# Mutating a minibinder against molybdopterin synthase

The surface covered here consists of an exposed β-strand, a neighbouring helix and nearby loops on the molybdopterin synthase catalytic subunit from Verrucomicrobiota. A 77-residue minibinder pairs its fourth strand with that strand and lays its own helix against the target's.

Target: MVNPVCEVFLTDSHIAAPAESVPGETGAVVDFWGVVRGLEGNAEITGIEYEANRAMAEYQLRAIAEEAAITFELKQIIICHRIGFVATGEASLLVRVGTGHRAAAFRAIEEVVDELKRRAPIWKHPQFRVGSSGESGARSSSLVLADSPPA

Starting binder: DEERLDFDARIDEGGKKLYFRLTITVKDGKTRATFYFTSEDPDSDEYFVIEVLFPEDVSFEEVFEKFMKLVKAFLSF

Modelled complex:
Amino acid sequence: MVNPVCEVFLTDSHIAAPAESVPGETGAVVDFWGVVRGLEGNAEITGIEYEANRAMAEYQLRAIAEEAAITFELKQIIICHRIGFVATGEASLLVRVGTGHRAAAFRAIEEVVDELKRRAPIWKHPQFRVGSSGESGARSSSLVLADSPPA
Amino acid sequence: DEERLDFDARIDEGGKKLYFRLTITVKDGKTRATFYFTSEDPDSDEYFVIEVLFPEDVSFEEVFEKFMKLVKAFLSF
Repeated sequence: MVNPVCEVFLTDSHIAAPAESVPGETGAVVDFWGVVRGLEGNAEITGIEYEANRAMAEYQLRAIAEEAAITFELKQIIICHRIGFVATGEASLLVRVGTGHRAAAFRAIEEVVDELKRRAPIWKHPQFRVGSSGESGARSSSLVLADSPPA
Repeated sequence: DEERLDFDARIDEGGKKLYFRLTITVKDGKTRATFYFTSEDPDSDEYFVIEVLFPEDVSFEEVFEKFMKLVKAFLSF
């Protein structure tokens, strides 16, 4: 059995695309990107501030990666999440999996993203354009206050 | 040498509106697919890009089917 490569990163920097090559024979390589929505013509947000307890977030991301690597017999898994401000149009999350069978890659990505949403202690705070007061009553008569798990 | 399919659509599923774009490229015995998708729900603050490399020819139909199953799973939250 080839040992999988499990890599987990919390970073303040732009997420770079992983190398296209993976260890061993693969049936599929999948990169899942969660991207802060670019709302062309919407001047109300400029990005999302991601907050985390870094030690706990790293622990959970690694646990998720290692569990998925075993469950799906992954050849490679990379989970990278940005912390701090992420502008619209920039990625806040990358999940890479490489598998021997292509069906397993899709199932692994689904499971990892579900587990990230459920377990990762990373919270998002939308940021608004300066000069609009940050919270404009003119934009909405009601607010959606519940934050979603990170993408 | 390179075969390419670009496809996009808007779908109304149970009152939720989805936009997606799929690009599939077959070159040198490999299939690459890029799937961009987003909810057009005004409360959505993210969109997703899925990039896949298959080291073999995979039919456009199989790629499309796999992506649609994945989209449904993510949007059921």

All structures and binding outcomes here come from computation, not experiment. Mutations are always in the binder, and each design is compared with the reference, the best design so far.

## 1. D45M/P55E

Binder loop residue D45 makes a backbone hydrogen bond to target R37, packs against target I48 and K124, and forms a salt bridge with the latter. P55, in another loop, rests on target G27. If both are mutated, does binding suffer?

Result: No, predicted binding improves, and this becomes the reference. The binder shifts. M45 keeps the backbone bond and trades K124 for nonpolar contacts with target I45, I48 and P126. E55 gains a backbone bond to G27, plausibly using the amide hydrogen that proline lacks. Either change could explain the gain.

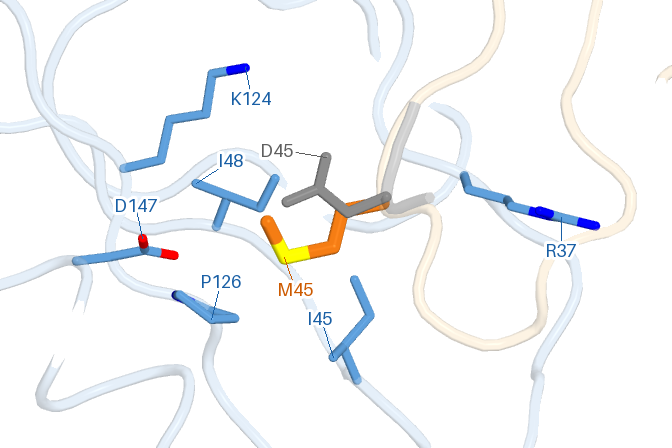
D45M near target R37, I48, K124 and P126, with the old side chain gray, the new one orange and target residues blue. Dashes in these pictures mark polar contacts in a single prediction; the text goes by what most predictions agree on, which may be fewer bonds.

## 2. E51N

Binder E51, on the pairing strand, bonds to the backbone of target D31, lies near its negative charge and hydrogen-bonds to target W33. Does asparagine strengthen, weaken or preserve binding?

Result: It strengthens binding, by this estimate, and is carried forward. The pose shifts, and N51 retains only the backbone bond. Binder V49 also stops packing against W33. Relief of charge repulsion probably outweighs these losses.

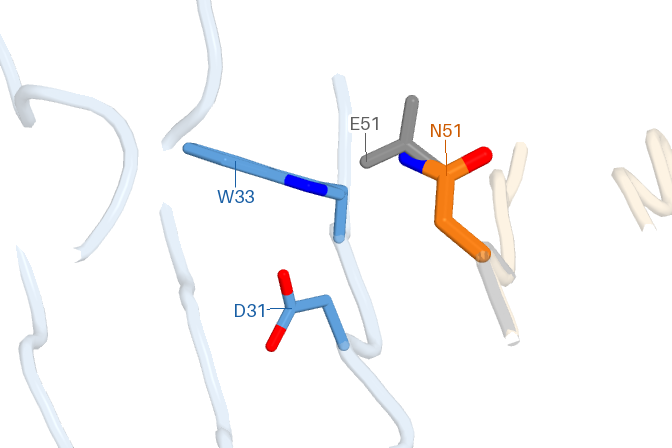
E51N beside target D31 and W33.

## 3. F37I/N51F

Binder F37, on the third strand, has no lasting target contact, while N51 pairs with target D31. Does mutating both raise, lower or preserve binding?

Result: It lowers predicted binding sharply. No reliable pose emerges, so there are no new contacts to examine. Phenylalanine may suit the acidic neighbour poorly, or losing F37 may disturb the binder's fold.

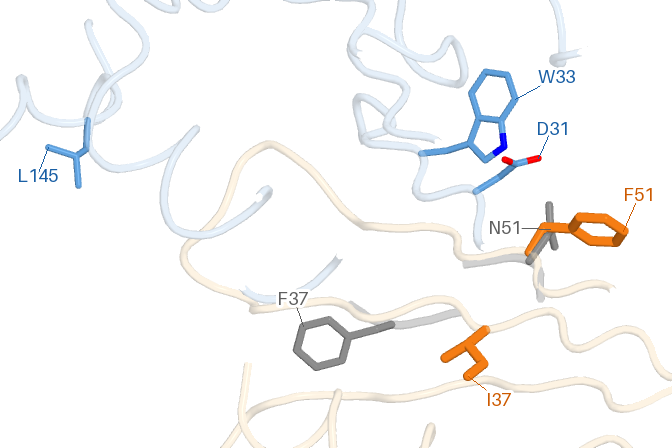
N51F and F37I, with target D31, W33 and L145.

## 4. L53Y

Binder L53 meets target V29 through a backbone hydrogen bond. Is a tyrosine worth having here?

Result: Not for binding, where little change is expected, so leucine stays. Y53 keeps the bond and packs against V29, while binder F77 loses touch with target D114. The backbone seems to matter more here than added bulk.

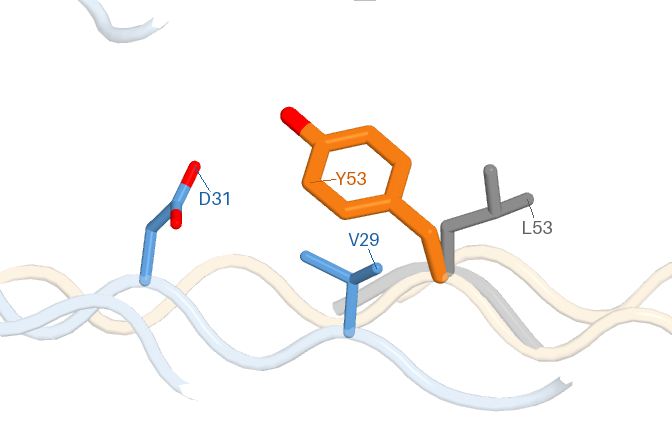
L53Y near target V29 and D31.

## 5. Y47K/F74K

Binder Y47 pairs with the backbone of target V35 and lies against target V35 and R37. F74, on the binder's helix, contacts target F32 and V113. Is the double lysine variant preferred over the reference?

Result: No, the reference is predicted to bind far better. The variant cannot be placed with confidence. K74 would bring a charge into a hydrophobic patch, and K47 would sit near the positive R37, so either could be responsible.

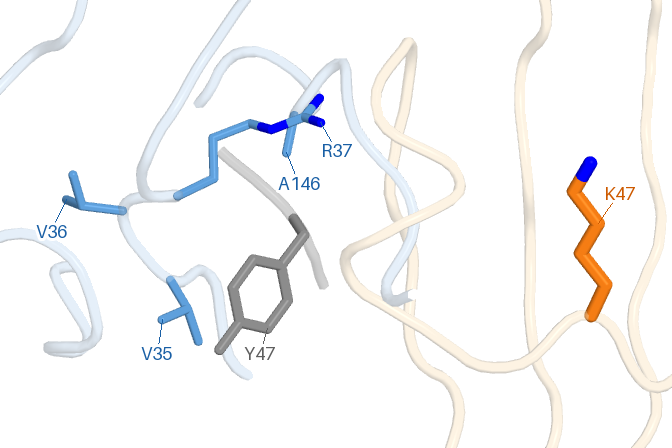
Y47K, overlaid on the earlier design's pose, near target V35 and R37.

## 6. K66V

Binder helix residue K66 lies against target F106. Is valine bad news for binding?

Result: Yes, predicted binding suffers. V66 still touches F106, so the contacts offer no explanation. One possibility is that short, β-branched valine suits a helix less well than lysine does.

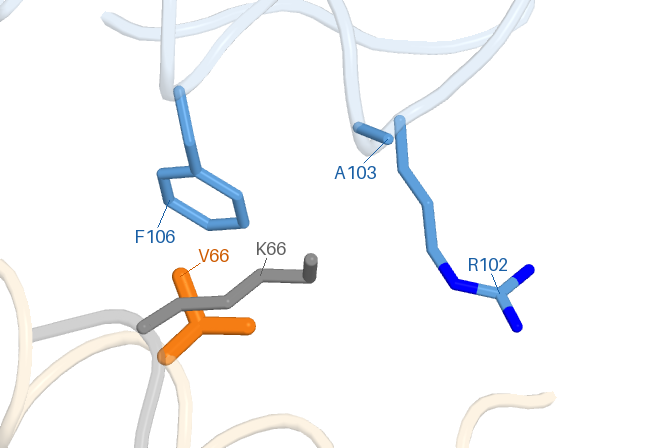
K66V near target R102, A103 and F106.

## 7. F67W

The next binder residue, F67, also touches target F106. If it becomes tryptophan, does binding suffer?

Result: Yes, binding is predicted to fall. W67 makes no consistent target contact, suggesting that the larger ring system does not fit where phenylalanine sits.

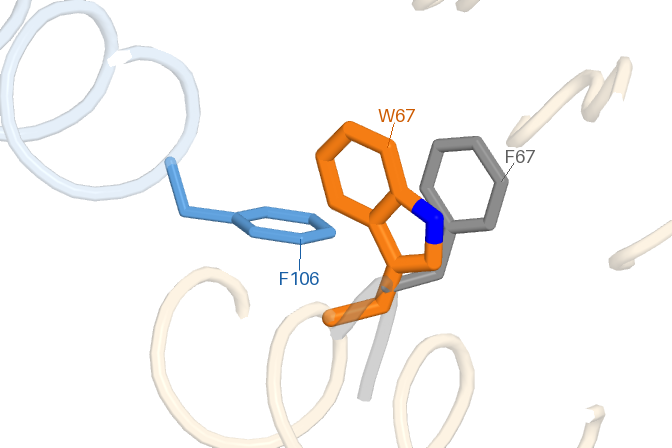
F67W beside target F106.

## 8. P42Y/M45Q/K66V

Binder loop residue P42 only grazes target E40. M45 bonds to the backbone of target R37 and contacts target I48 and P126, while K66 rests on target F106. Do these mutations strengthen, weaken or preserve binding?

Result: They weaken it, by this estimate. Y42 reaches target L39, Q45 keeps R37 and P126 but loses I48, and V66 stays on F106. K66V is unfavorable alone, so the other two cannot be judged separately.

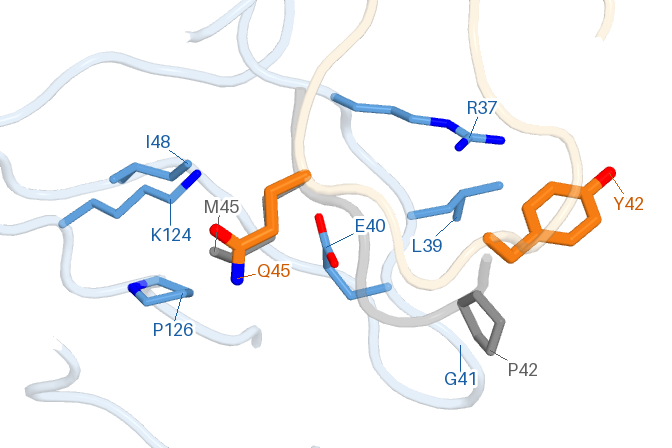
M45Q and P42Y near target R37, L39, I48 and P126.

## 9. E46V/V49W

On the pairing strand, binder E46 touches target V35, hydrogen-bonds to target Y50 and forms a salt bridge with target K124. Binder V49 pairs with the backbone of target W33. Does this pair raise, lower or preserve binding?

Result: It lowers predicted binding greatly, leaving no dependable pose. Valine cannot make glutamate's polar side-chain contacts, and tryptophan may crowd the paired strands. Their separate effects are unknown.

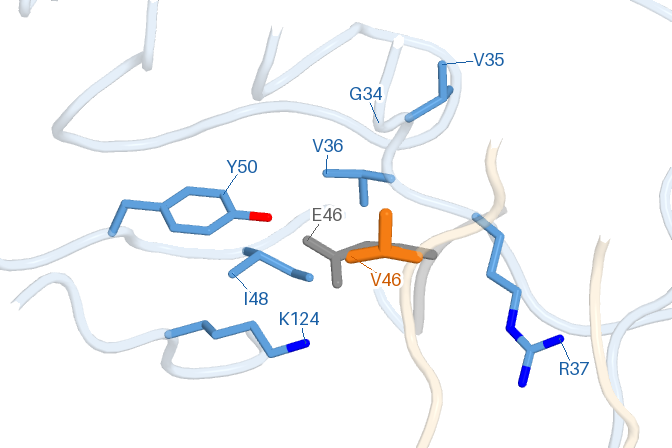
E46V near target V35, Y50 and K124.

## 10. Y19S

Binder Y19, on the second strand, touches P149 in the target's tail. Is serine worth trying?

Result: Probably not, as binding is predicted to fall steeply, with no confident placement. One peripheral contact hardly explains this, so the ring may also support the binder's own structure.

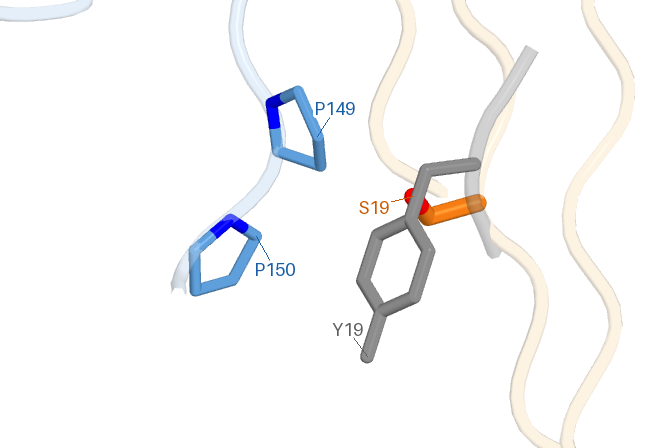
Y19S, overlaid on the earlier design's pose, near target P149 and P150.

## 11. L53V/E62L

Binder L53 pairs with target V29. E62, on the binder's helix, packs against target R102 and forms a salt bridge with it. Is this variant preferred over the reference?

Result: No, the reference binds far better in the prediction. V53 keeps its backbone bond, and L62 touches R102 without the salt bridge. Binder F77 also loses target D114 and K117. Position 53 tolerates tyrosine, which casts suspicion on E62L without isolating it.

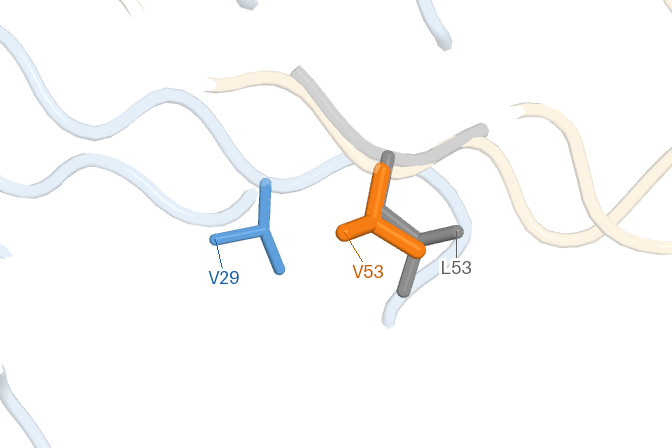
L53V beside target V29.

## 12. S44N/F74L

Binder loop residue S44 brushes target R37, E40 and V144, and F74 contacts target F32 and V113. Is this pair bad news for binding?

Result: No, predicted binding rises, and this becomes the reference. N44 hydrogen-bonds to R37, with backbone involved, although binder S39 loses its bond there and binder E46 loses its bond to target Y50. L74 keeps both hydrophobic partners, suggesting that a ring is unnecessary. Neither mutation can take sole credit.

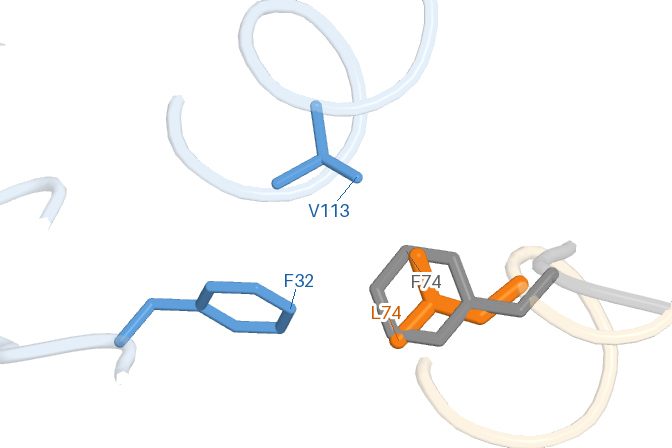
F74L against target F32 and V113.

## 13. E55L

Binder E55 touches target G27 and bonds to its backbone. If it becomes leucine, does binding suffer?

Result: Yes, predicted binding declines. L55 keeps both interactions and adds target T26. Binder R32 gains a salt bridge with target E20, and binder E56 gains target G27 and H101, but binder F54 loses target A28. More contacts need not help: this loop may prefer a polar residue, or F54's packing may matter more.

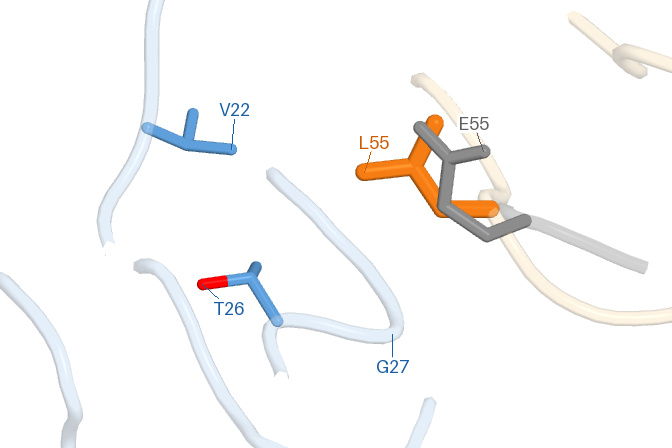
E55L near target V22, T26 and G27.

## 14. D41S/E55Y/E62D

Binder loop residue D41 grazes target R37, E55 pairs with target G27, and E62 forms a salt bridge with target R102. Do these mutations strengthen, weaken or preserve binding?

Result: They weaken it greatly, by this estimate. S41 remains marginal, Y55 adds target V22 and T26, and D62 keeps the salt bridge. Binder E46 even regains its bond to target Y50. The contacts do not explain the drop, though a bulky residue at 55 and a shorter acid at 62 are both candidates.

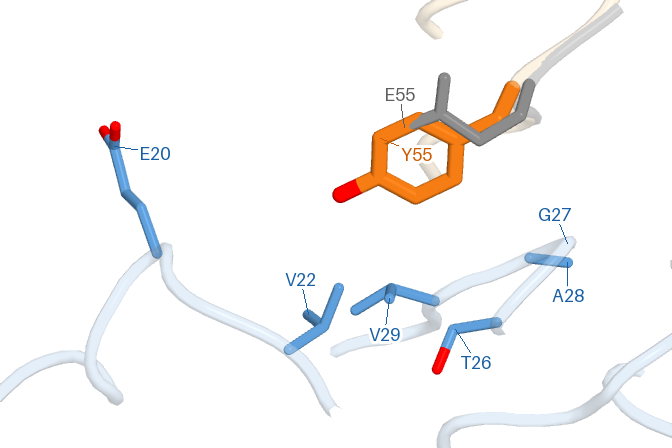
E55Y near target V22, T26 and G27.

## 15. E56K/F77Y

Binder loop residue E56 forms a salt bridge with target R102, and the terminal F77 rests on target D114 and K117. Does this pair raise, lower or preserve binding?

Result: It lowers predicted binding substantially. K56 puts a positive charge beside R102, and Y77 keeps only D114. Binder R32 gains a salt bridge with target E20. Turning attraction into repulsion at R102 is the likelier cause.

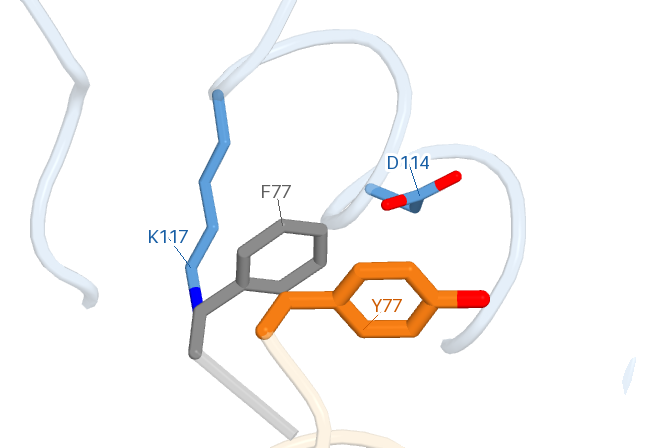
F77Y beside target D114 and K117.

## 16. L53K/K66E

Binder L53 pairs with target V29, and K66 lies on target F106. Is changing both worth it?

Result: Not for binding, which is expected to stay about level, so the reference stands. Both positions keep their contacts, and K53 and E66 add salt bridges to target E20 and R107 respectively. Binder L70, however, loses F106. Exposed salt bridges often add little, and the changes may also cancel.

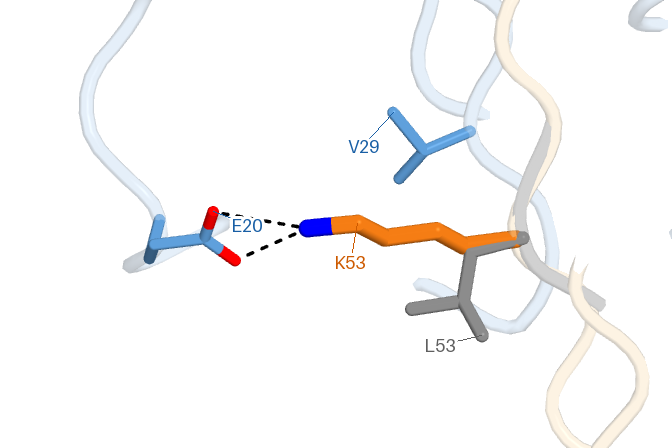
L53K near target E20 and V29.

## 17. Y47A

Binder Y47 bonds to the backbone of target V35 and packs against target V35 and R37. Is alanine preferred over the reference?

Result: No, neither is predicted to bind appreciably better, and tyrosine stays. A47 keeps only the backbone bond, while binder V49 regains target W33. The ring appears dispensable, which points toward F74K in design 5, although lysine at 47 could be harmful too.

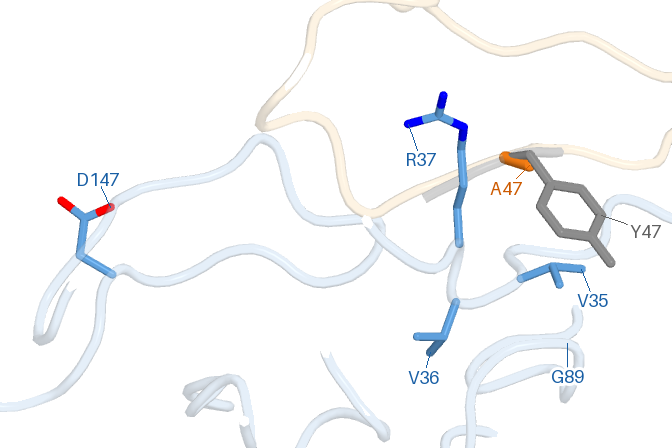
Y47A near target V35 and R37.

## 18. V52A/A73K/F77Y

Binder strand residue V52 contacts target V30 and F106. Binder helix residue A73 touches target E110, and F77 rests on target D114 and K117. Is this trio bad news for binding?

Result: No, predicted binding rises, and all three are kept. A52 touches only V30, K73 forms a salt bridge with D114, and Y77 hydrogen-bonds to D114 while packing against K117. Binder E46 gains target V35, Y50 and S92, while binder L70 loses F106. The polar contacts at D114 plausibly help, but no mutation is isolated. Tyrosine's presence here strengthens the case against E56K in design 15.

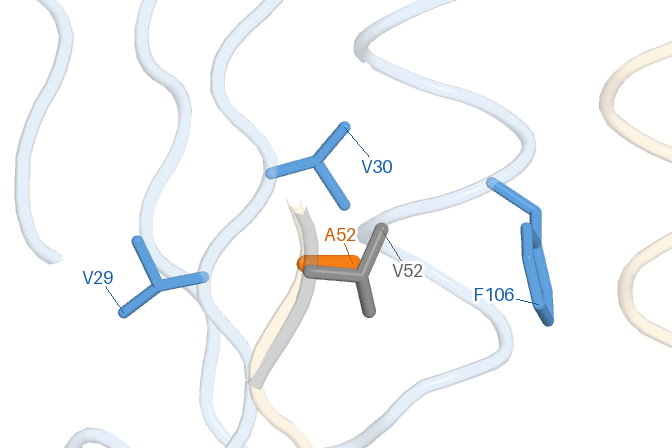
V52A near target V29, V30 and F106.

## The best design

Design 18 is the best overall, with a confidently modelled interface and predicted binding far above that of the start. It carries S44N/D45M/E51N/V52A/P55E/A73K/L74 in place of F74, together with F77Y.

Final binder: DEERLDFDARIDEGGKKLYFRLTITVKDGKTRATFYFTSEDPDNMEYFVINALFEEDVSFEEVFEKFMKLVKKLLSY

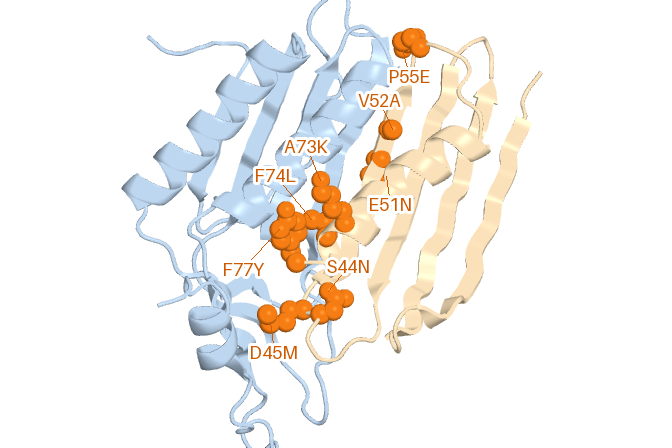
The final complex, with the target pale blue, the binder pale orange and side chains that differ from the start as orange spheres.

## What the target wants

The predictions favor an unbroken ladder of backbone bonds from binder positions 45, 47, 49, 51, 53 and 55 to target R37, V35, W33, D31, V29 and G27. Side chains at 47 and 53 have some latitude. Position 51 favors a neutral, polar residue beside target D31, position 55 favors glutamate over leucine, and methionine suits the nonpolar patch around 45.

The modelled hydrophobic core sets binder F48, I50, A52, F54, F67, L70 and L74 against a surface built around target V30, F32, F106 and V113. Around it, the favored designs match charges: binder E46 with target K124, binder E56 and E62 with target R102, and binder K73, assisted by Y77, with target D114.

The predictions argue against valine at 66, tryptophan at 67 and serine at 19. Less directly, since these mutations come in combinations, they also discourage a charge at 74 and changes to the glutamates at 46, 56 and 62.